# Reshaping a nanobody against an Aeromonas helix-turn-helix protein

The target was a helix-turn-helix domain-containing protein from Aeromonas. All structures, and all verdicts on whether a swap raised, lowered or preserved binding, came from computation rather than measurement.

Target sequence: MDSKTLLAAYMRHKNFTQLKEVAEDLGFSEPYVSNLNSGKGQFTDELAIKLAKEVGIDPAEVIISLTAVRAKDPNVKAAWYDILKKYCAGTGAALAVACMMMGSLNSEPSATAHN

Starting nanobody: QVQLQESGGGVVGPGGSLRLACAFSGRTFSTIIVAWFRQTPGEERDFVAAIVLSTGGTSYGDFVEGRFTITRDNAKNTVNLQMNFLKPEDTADYYCAAPGIDDPSDYSDYWGQGTQVTVSS

Folding the sequences together gives this model.
Amino acid sequence: MDSKTLLAAYMRHKNFTQLKEVAEDLGFSEPYVSNLNSGKGQFTDELAIKLAKEVGIDPAEVIISLTAVRAKDPNVKAAWYDILKKYCAGTGAALAVACMMMGSLNSEPSATAHN
Amino acid sequence: QVQLQESGGGVVGPGGSLRLACAFSGRTFSTIIVAWFRQTPGEERDFVAAIVLSTGGTSYGDFVEGRFTITRDNAKNTVNLQMNFLKPEDTADYYCAAPGIDDPSDYSDYWGQGTQVTVSS
């Protein structure tokens, strides 16, 4: 999960269809919300935790996921993904399913076994 | 911002024990997970251990093989790494790290300055 995916989950939870509705609801500028939606920006950890709680996603899953996405060192990035995988498997949460699906859909040929 | 400070490093003989501590301060809402990494000069960082502060859930690097234990003390804002049965291969600088985006324009993780562990043969 990245900040774009968390934004989409928040919009679905609030029944928002336009980014300007998110900007008004959270008190953000429209350019900031546009950057989140395009992948050019990220939520702060505080905001990611707040949105995760409102959507009903475990904040730890969200923070570990965002950390893994932004890590630059390949070994550190791999470590955060391994931590996320173990944590998601232990919780059985809906984010755990979304994490695996998003990874499979975005970059992994093994996704041929999925929809 | 989160600030991290490692302590407890030192010199020990093979089979010895050390207890590292990572003290963290700053934004408590943003500190969800703390991890230990290690690095020798000229090599990449290796994952050692991590703990989720809210649940106590842990993860360890494969080379740990049950020798190290990560624990938390949320009241003191510290995470400890108990290192037992130390080997010369465990000689490295040990760093603690935490997620930390306080500014949406700055995507840096928080890292401590490191503490040296030396296992002399």

Residues are numbered sequentially along each chain, not by an antibody scheme.

The starting nanobody sat against a largely helical, hydrophobic surface. Its I32, I33 and A35 in CDR1 and P99 in CDR3 covered target I49, A60, I63, I64, T67 and W80. In CDR2, A50 and V52 met target I83 and Y87, while framework residues F37, F47 and W111 lay along target V76, A79 and I83. CDR3 also supplied polar contacts, including backbone hydrogen bonds to target D45 and a salt bridge from D109 to target R70. This design was the first incumbent, the running best on which a mutant was built and against which it was judged.

## 1. G100D+D102Q+P104F+D109W

In CDR3, the G100 backbone hydrogen-bonded to target D45, D102 grazed target T44, P104 rested on target Y32, and D109 paired with target R70. The mutant ranked worse than the incumbent. It could not be placed reliably, but losing a salt bridge and putting an acid near target D45 were plausible costs.

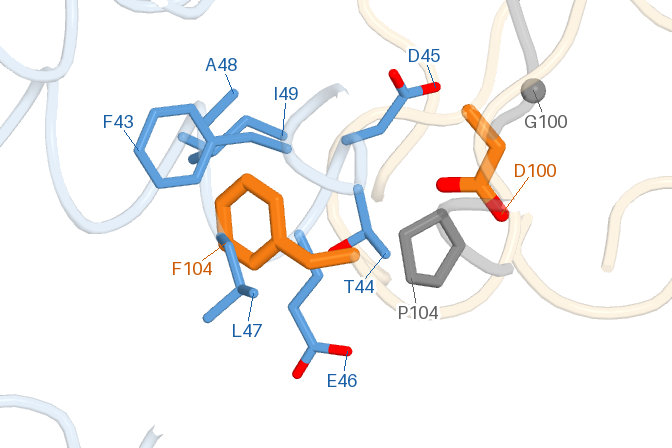
P104F and G100D overlaid on the earlier pose near target T44, D45 and E46, with old side chains gray, new ones orange and target residues blue. Here and below, any dashes link polar atoms that lie close in one sampled model; the description keeps to bonds found in a majority of the models.

## 2. P99V

Binder P99 lay against target I63, T67 and W80. Predicted binding was weaker with valine, and no dependable pose emerged. Proline restricts the backbone, which may have helped hold CDR3 in the arrangement this particular design used.

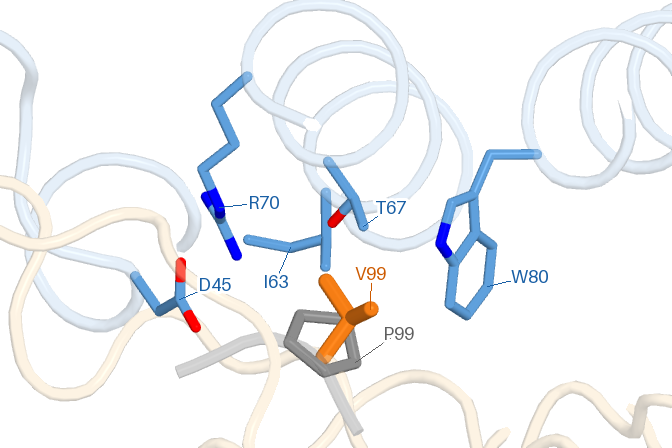
P99V superimposed on the earlier pose beside target I63, T67 and W80.

## 3. F29Y+I33E+S59G+I101K

Binder F29 brushed target I49, and S59 skimmed target I83 and K86. More closely engaged, I33 contacted target I64 and W80, while I101 met target Q42, T44 and R70 and hydrogen-bonded through its backbone to target D45. The swaps were predicted to weaken binding greatly. The pose was uncertain, though forcing glutamate against hydrophobic residues was one likely penalty.

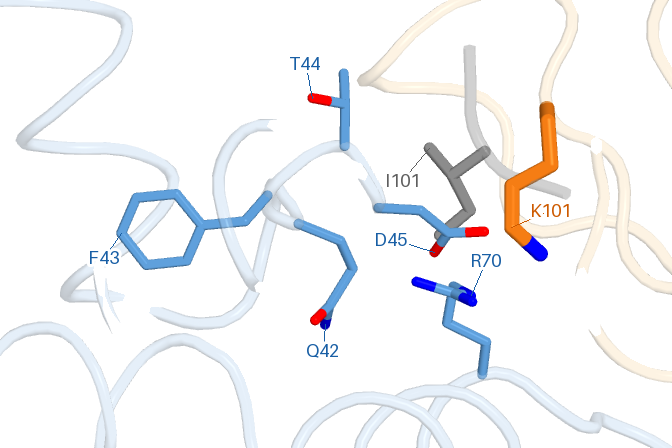
I101K with target Q42, T44, D45 and R70.

## 4. A50I+P99T+I101A+D109W

Binder A50 touched target I83, P99 sat by target T67 and W80, and both I101 and D109 engaged target R70. This combination ranked worse. With no trustworthy structure, crowding at position 50 and lost contacts with target R70 remained only possible explanations.

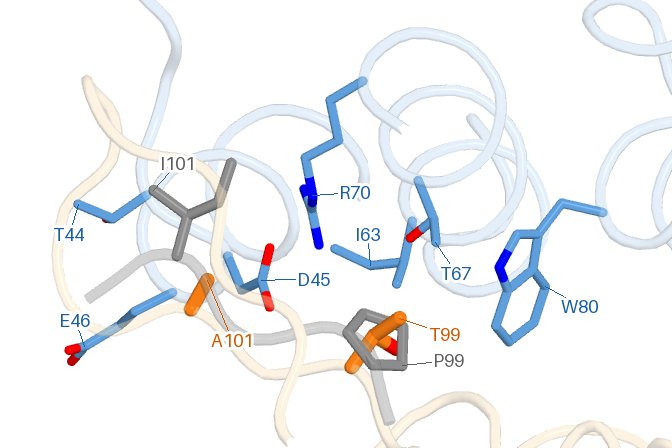
I101A and P99T laid onto the earlier pose near target D45, T67, R70 and W80.

## 5. F29Y+S30K+I32V+P99L

Binder F29 and S30 lay at the fringe near target I49. Further in, I32 contacted target I49, A60 and I63, and P99 shared target I63. Together the swaps were expected to hurt. Their contacts were unresolved, so the cause stayed open.

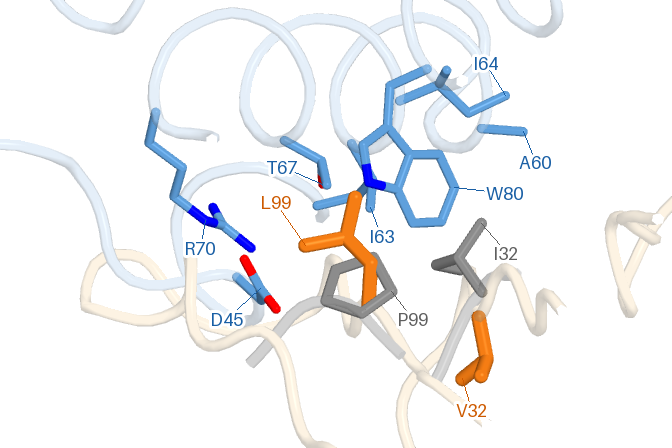
P99L and I32V on the earlier pose, beside target A60, I63, T67 and W80.

## 6. I32V+P99V+I101L+Y107A

Binder I32 and P99 both met target I63, and I101 lay along target Q42 and T44. Binder Y107 rested on target G41 and Q42 and hydrogen-bonded to the target K40 backbone. Predicted binding weakened, without a reliable pose. Alanine could not have kept tyrosine's hydrogen bond, but P99V alone had already been unfavorable in this background.

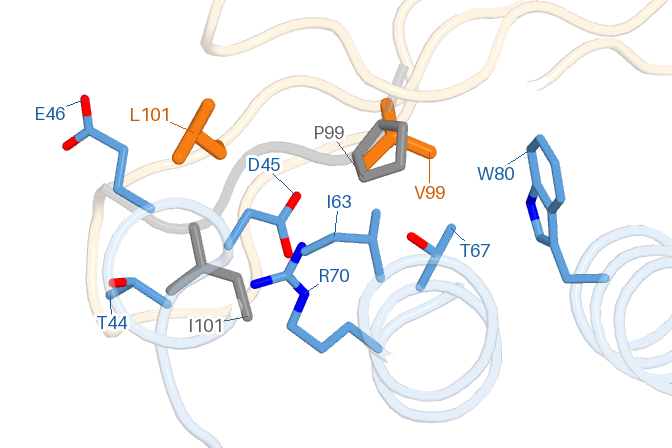
P99V and I101L among target T44, D45, I63, T67 and W80.

## 7. I32V

This swap removed a methyl group from binder I32, which touched target I49, A60 and I63. Predicted binding was essentially unchanged, and the incumbent stayed. Valine kept target I49 and I63 but not A60, while binder F37 lost target V76 and binder F47 lost target A79. The site apparently tolerated a smaller hydrophobic residue without benefiting from it.

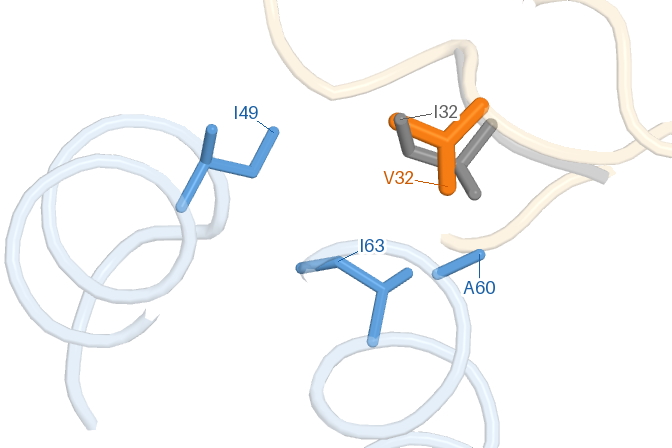
I32V facing target I49, A60 and I63.

## 8. I32L+A50F+T55M+I101K

Binder I32 sat by target A60 and I63, A50 met target I83, T55 just reached target Y87, and I101 contacted target D45 and R70. The mutant ranked worse and had no convincing placement. Phenylalanine may have been too bulky at position 50, or lysine unwelcome near the positive target R70.

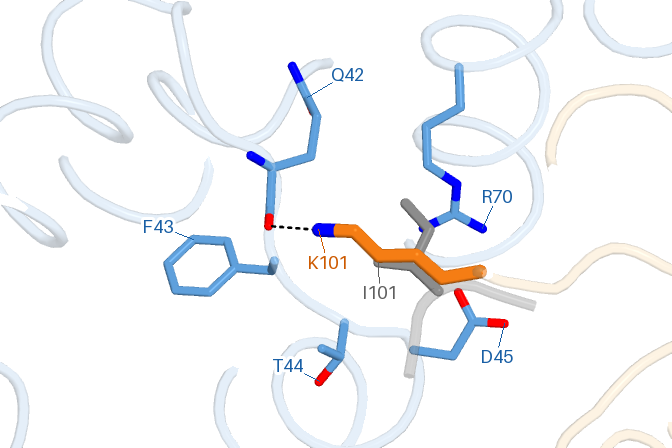
I101K shown beside target Q42, D45 and R70.

## 9. F29S+P99L+P104S+S105G

Binder F29 grazed target I49, P99 covered target I63, T67 and W80, P104 touched target Y32, and S105 had no lasting partner. The set was predicted to weaken binding. No firm pose was available, but removing two prolines while adding a glycine could have loosened CDR3.

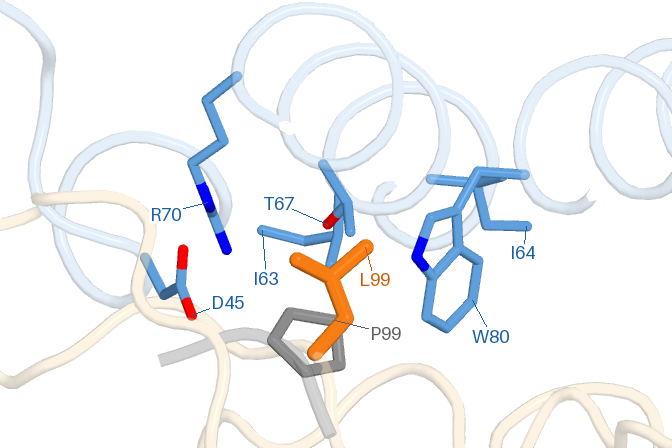
P99L overlaid on the earlier pose near target I63, I64, T67 and W80.

## 10. S30N+T55L+P99Y+D102G

Binder S30 made only glancing contact with target D45 and I49, as did T55 with target Y87 and D102 with target T44. Binder P99 was seated against target I63, T67 and W80. Predicted binding came out weaker. The geometry was unsettled, though tyrosine may have needed more room than position 99 offered.

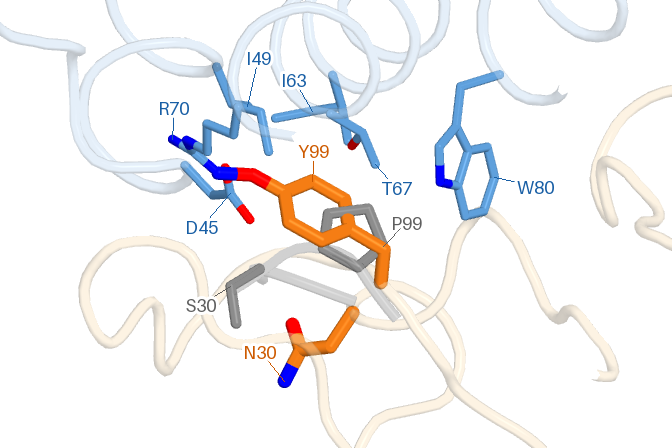
P99Y and S30N with target D45, I49, I63, T67 and W80.

## 11. V52F+G57F+Y107V+D109E

In CDR2, V52 touched target Y87 and G57 had no steady contact. In CDR3, Y107 engaged target K40, G41 and Q42, and D109 formed the salt bridge to target R70. The modelled interface improved, and this mutant became the incumbent.

Binder F52 now spanned target A60, I64, I83 and Y87, while F57 lay on target K86 and Y87. Binder V107 had no stable partner, E109 touched target A71 instead of forming the salt bridge, and S108 picked up target R70. Aromatic coverage of the hydrophobic helices probably outweighed the lost polar contacts, although no swap was tested separately.

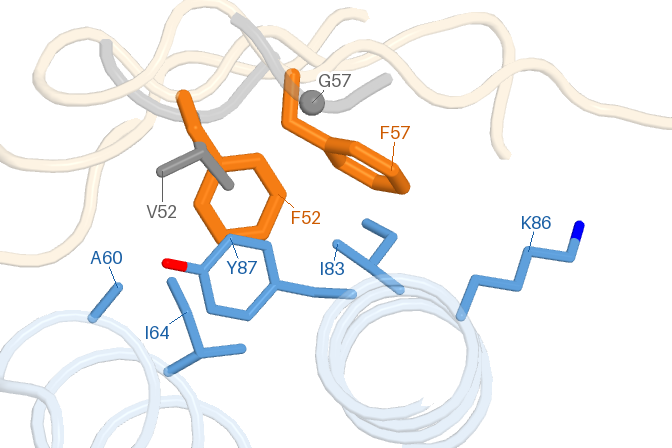
V52F and G57F against target A60, I64, I83, K86 and Y87.

## 12. P99V

In the new incumbent, binder P99 still contacted target I63, T67 and W80. This time valine was predicted to strengthen binding, and it was carried forward.

The pose shifted, bringing V99 against target I64, T67 and W80. Binder I101 gave up target T44 and its backbone bonds to target D45 in exchange for target I49 and I63, and S105 reached target E46. The same swap had ranked worse in mutant 2, so its value depended on the surrounding sequence. Perhaps the enlarged CDR2 contact, or the release of the old anchors at 107 and 109, let CDR3 settle on more hydrophobic surface.

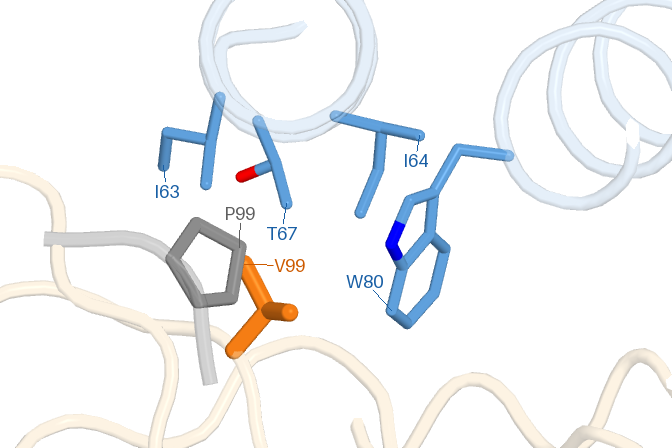
P99V beside target I63, I64, T67 and W80.

## 13. F57Y+V99I+I101Y+E109L

Binder F57 lay over target K86, Y87 and G90, V99 over target I64, T67 and W80, and I101 over target I49 and I63. Binder E109 now touched target T67 and hydrogen-bonded to target W80. The mutant ranked far worse. Its contacts could not be established, but leucine cannot make that side-chain hydrogen bond, and extra bulk at 99 and 101 may have disturbed the fit.

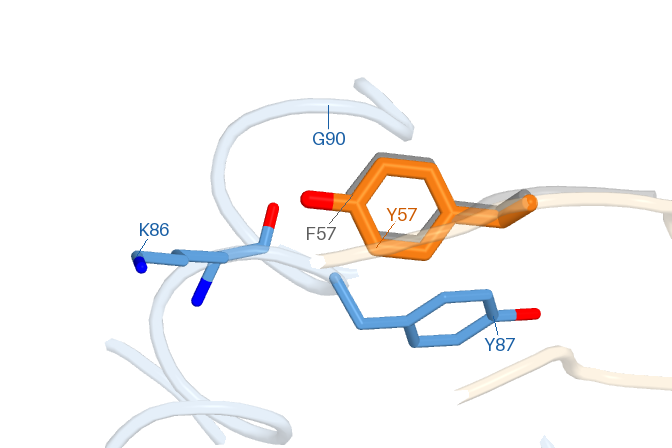
F57Y superimposed on the earlier pose at target K86, Y87 and G90.

## 14. I33V+T55L+S105G+D106R

Binder I33 contacted target I64 and W80, T55 grazed target Y87, S105 touched target E46, and D106 sat close to the similarly charged target D45. Predicted binding was stronger, and all four swaps entered the incumbent.

Binder V33 retained the isoleucine's partners and L55 settled against target Y87, while G105 and R106 only skimmed the acidic patch around target D45. Elsewhere, binder S59 gained target K86 and V107 gained target L66. Better hydrophobic contact and relief of charge repulsion were both plausible contributors, though their shares could not be separated.

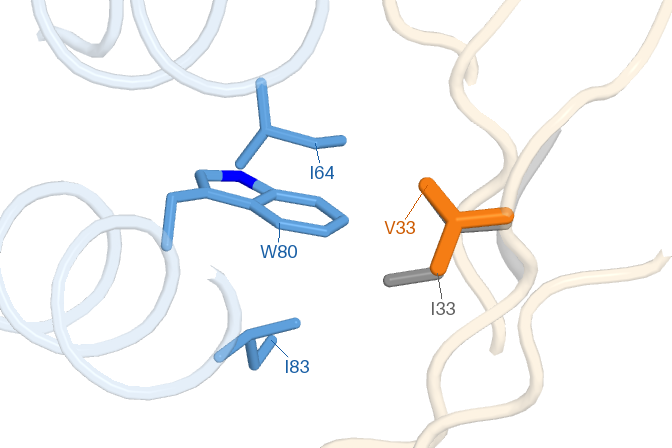
I33V near target I64, W80 and I83.

## 15. V99I

Binder V99 nestled against target I64, T67 and W80. With isoleucine, the modelled interface deteriorated, so valine was kept. I99 reached the same partners and binder A97 gained target W80, but V33 lost target W80 and S59 lost target K86. The extra methyl group seemed to be accommodated at the expense of packing elsewhere.

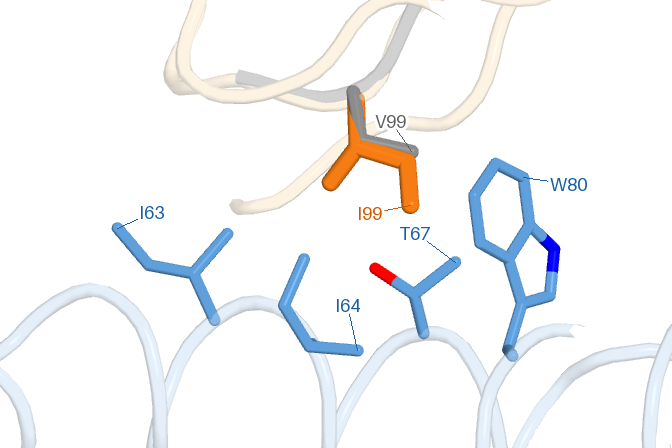
V99I with target I63, I64, T67 and W80.

## 16. I32L+F52L+L55F+V99K

Binder I32 met target A60 and I63, F52 bridged target A60, I64, I83 and Y87, L55 touched target Y87, and V99 faced target I64, T67 and W80. These swaps were expected to hurt severely. No credible pose resulted, but burying a lysine at 99 and removing the ring at 52 were likely liabilities.

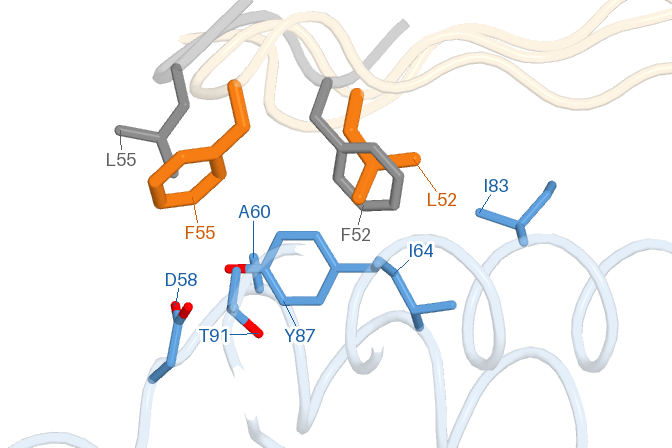
F52L and L55F near target A60, I64, I83 and Y87.

## The final design

Mutant 14 was the best design overall. It carried I33V+V52F+T55L+G57F+P99V+S105G+D106R+Y107V+D109E and ranked far better than the start, with moderate confidence in its predicted interface.

Final sequence: QVQLQESGGGVVGPGGSLRLACAFSGRTFSTIVVAWFRQTPGEERDFVAAIFLSLGFTSYGDFVEGRFTITRDNAKNTVNLQMNFLKPEDTADYYCAAVGIDDPGRVSEYWGQGTQVTVSS

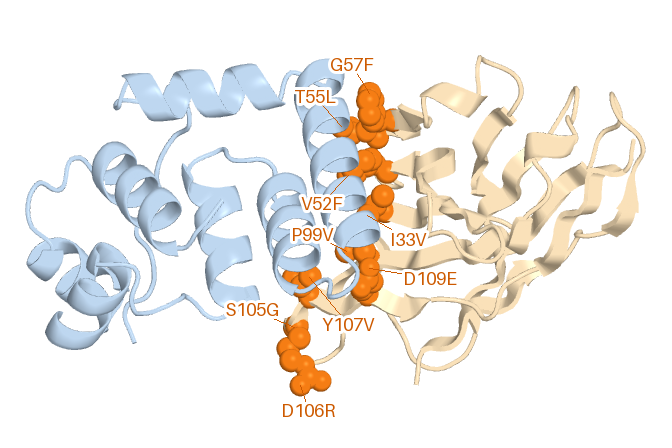
The whole final complex, with the target pale blue, the binder pale orange and side chains that differ from the start as orange spheres.

## What this target wants from a binder

The predictions favored broad, closely fitted hydrophobic coverage of the target helices bearing I63, I64, W80, I83 and Y87. Around target W80, that meant compact side chains: valine at binder 33 and 99, and alanine at 35. Valine at 99 was favored only after the swaps of mutant 11, and even isoleucine ranked worse there. Binder 32 accepted isoleucine or valine, while I101 covered target I49 and I63.

Toward target Y87 there was room for larger groups. The best model placed phenylalanines at binder 52 and 57 and leucine at 55, though each arrived alongside other swaps. Framework F37, F47 and W111, never varied, continued the coverage over target V76, A79 and I83.

The original salt bridge to target R70 appeared dispensable. In the final model, binder E109 hydrogen-bonded to target W80, and V107 lay against target I63 and L66 while its backbone bonded to target D45 and R70.

The predictions disfavored bulk at binder 99 and, on the less direct evidence of combined swaps, large residues at 50, charges at 33, 99 or 101, and acidic side chains beside target D45.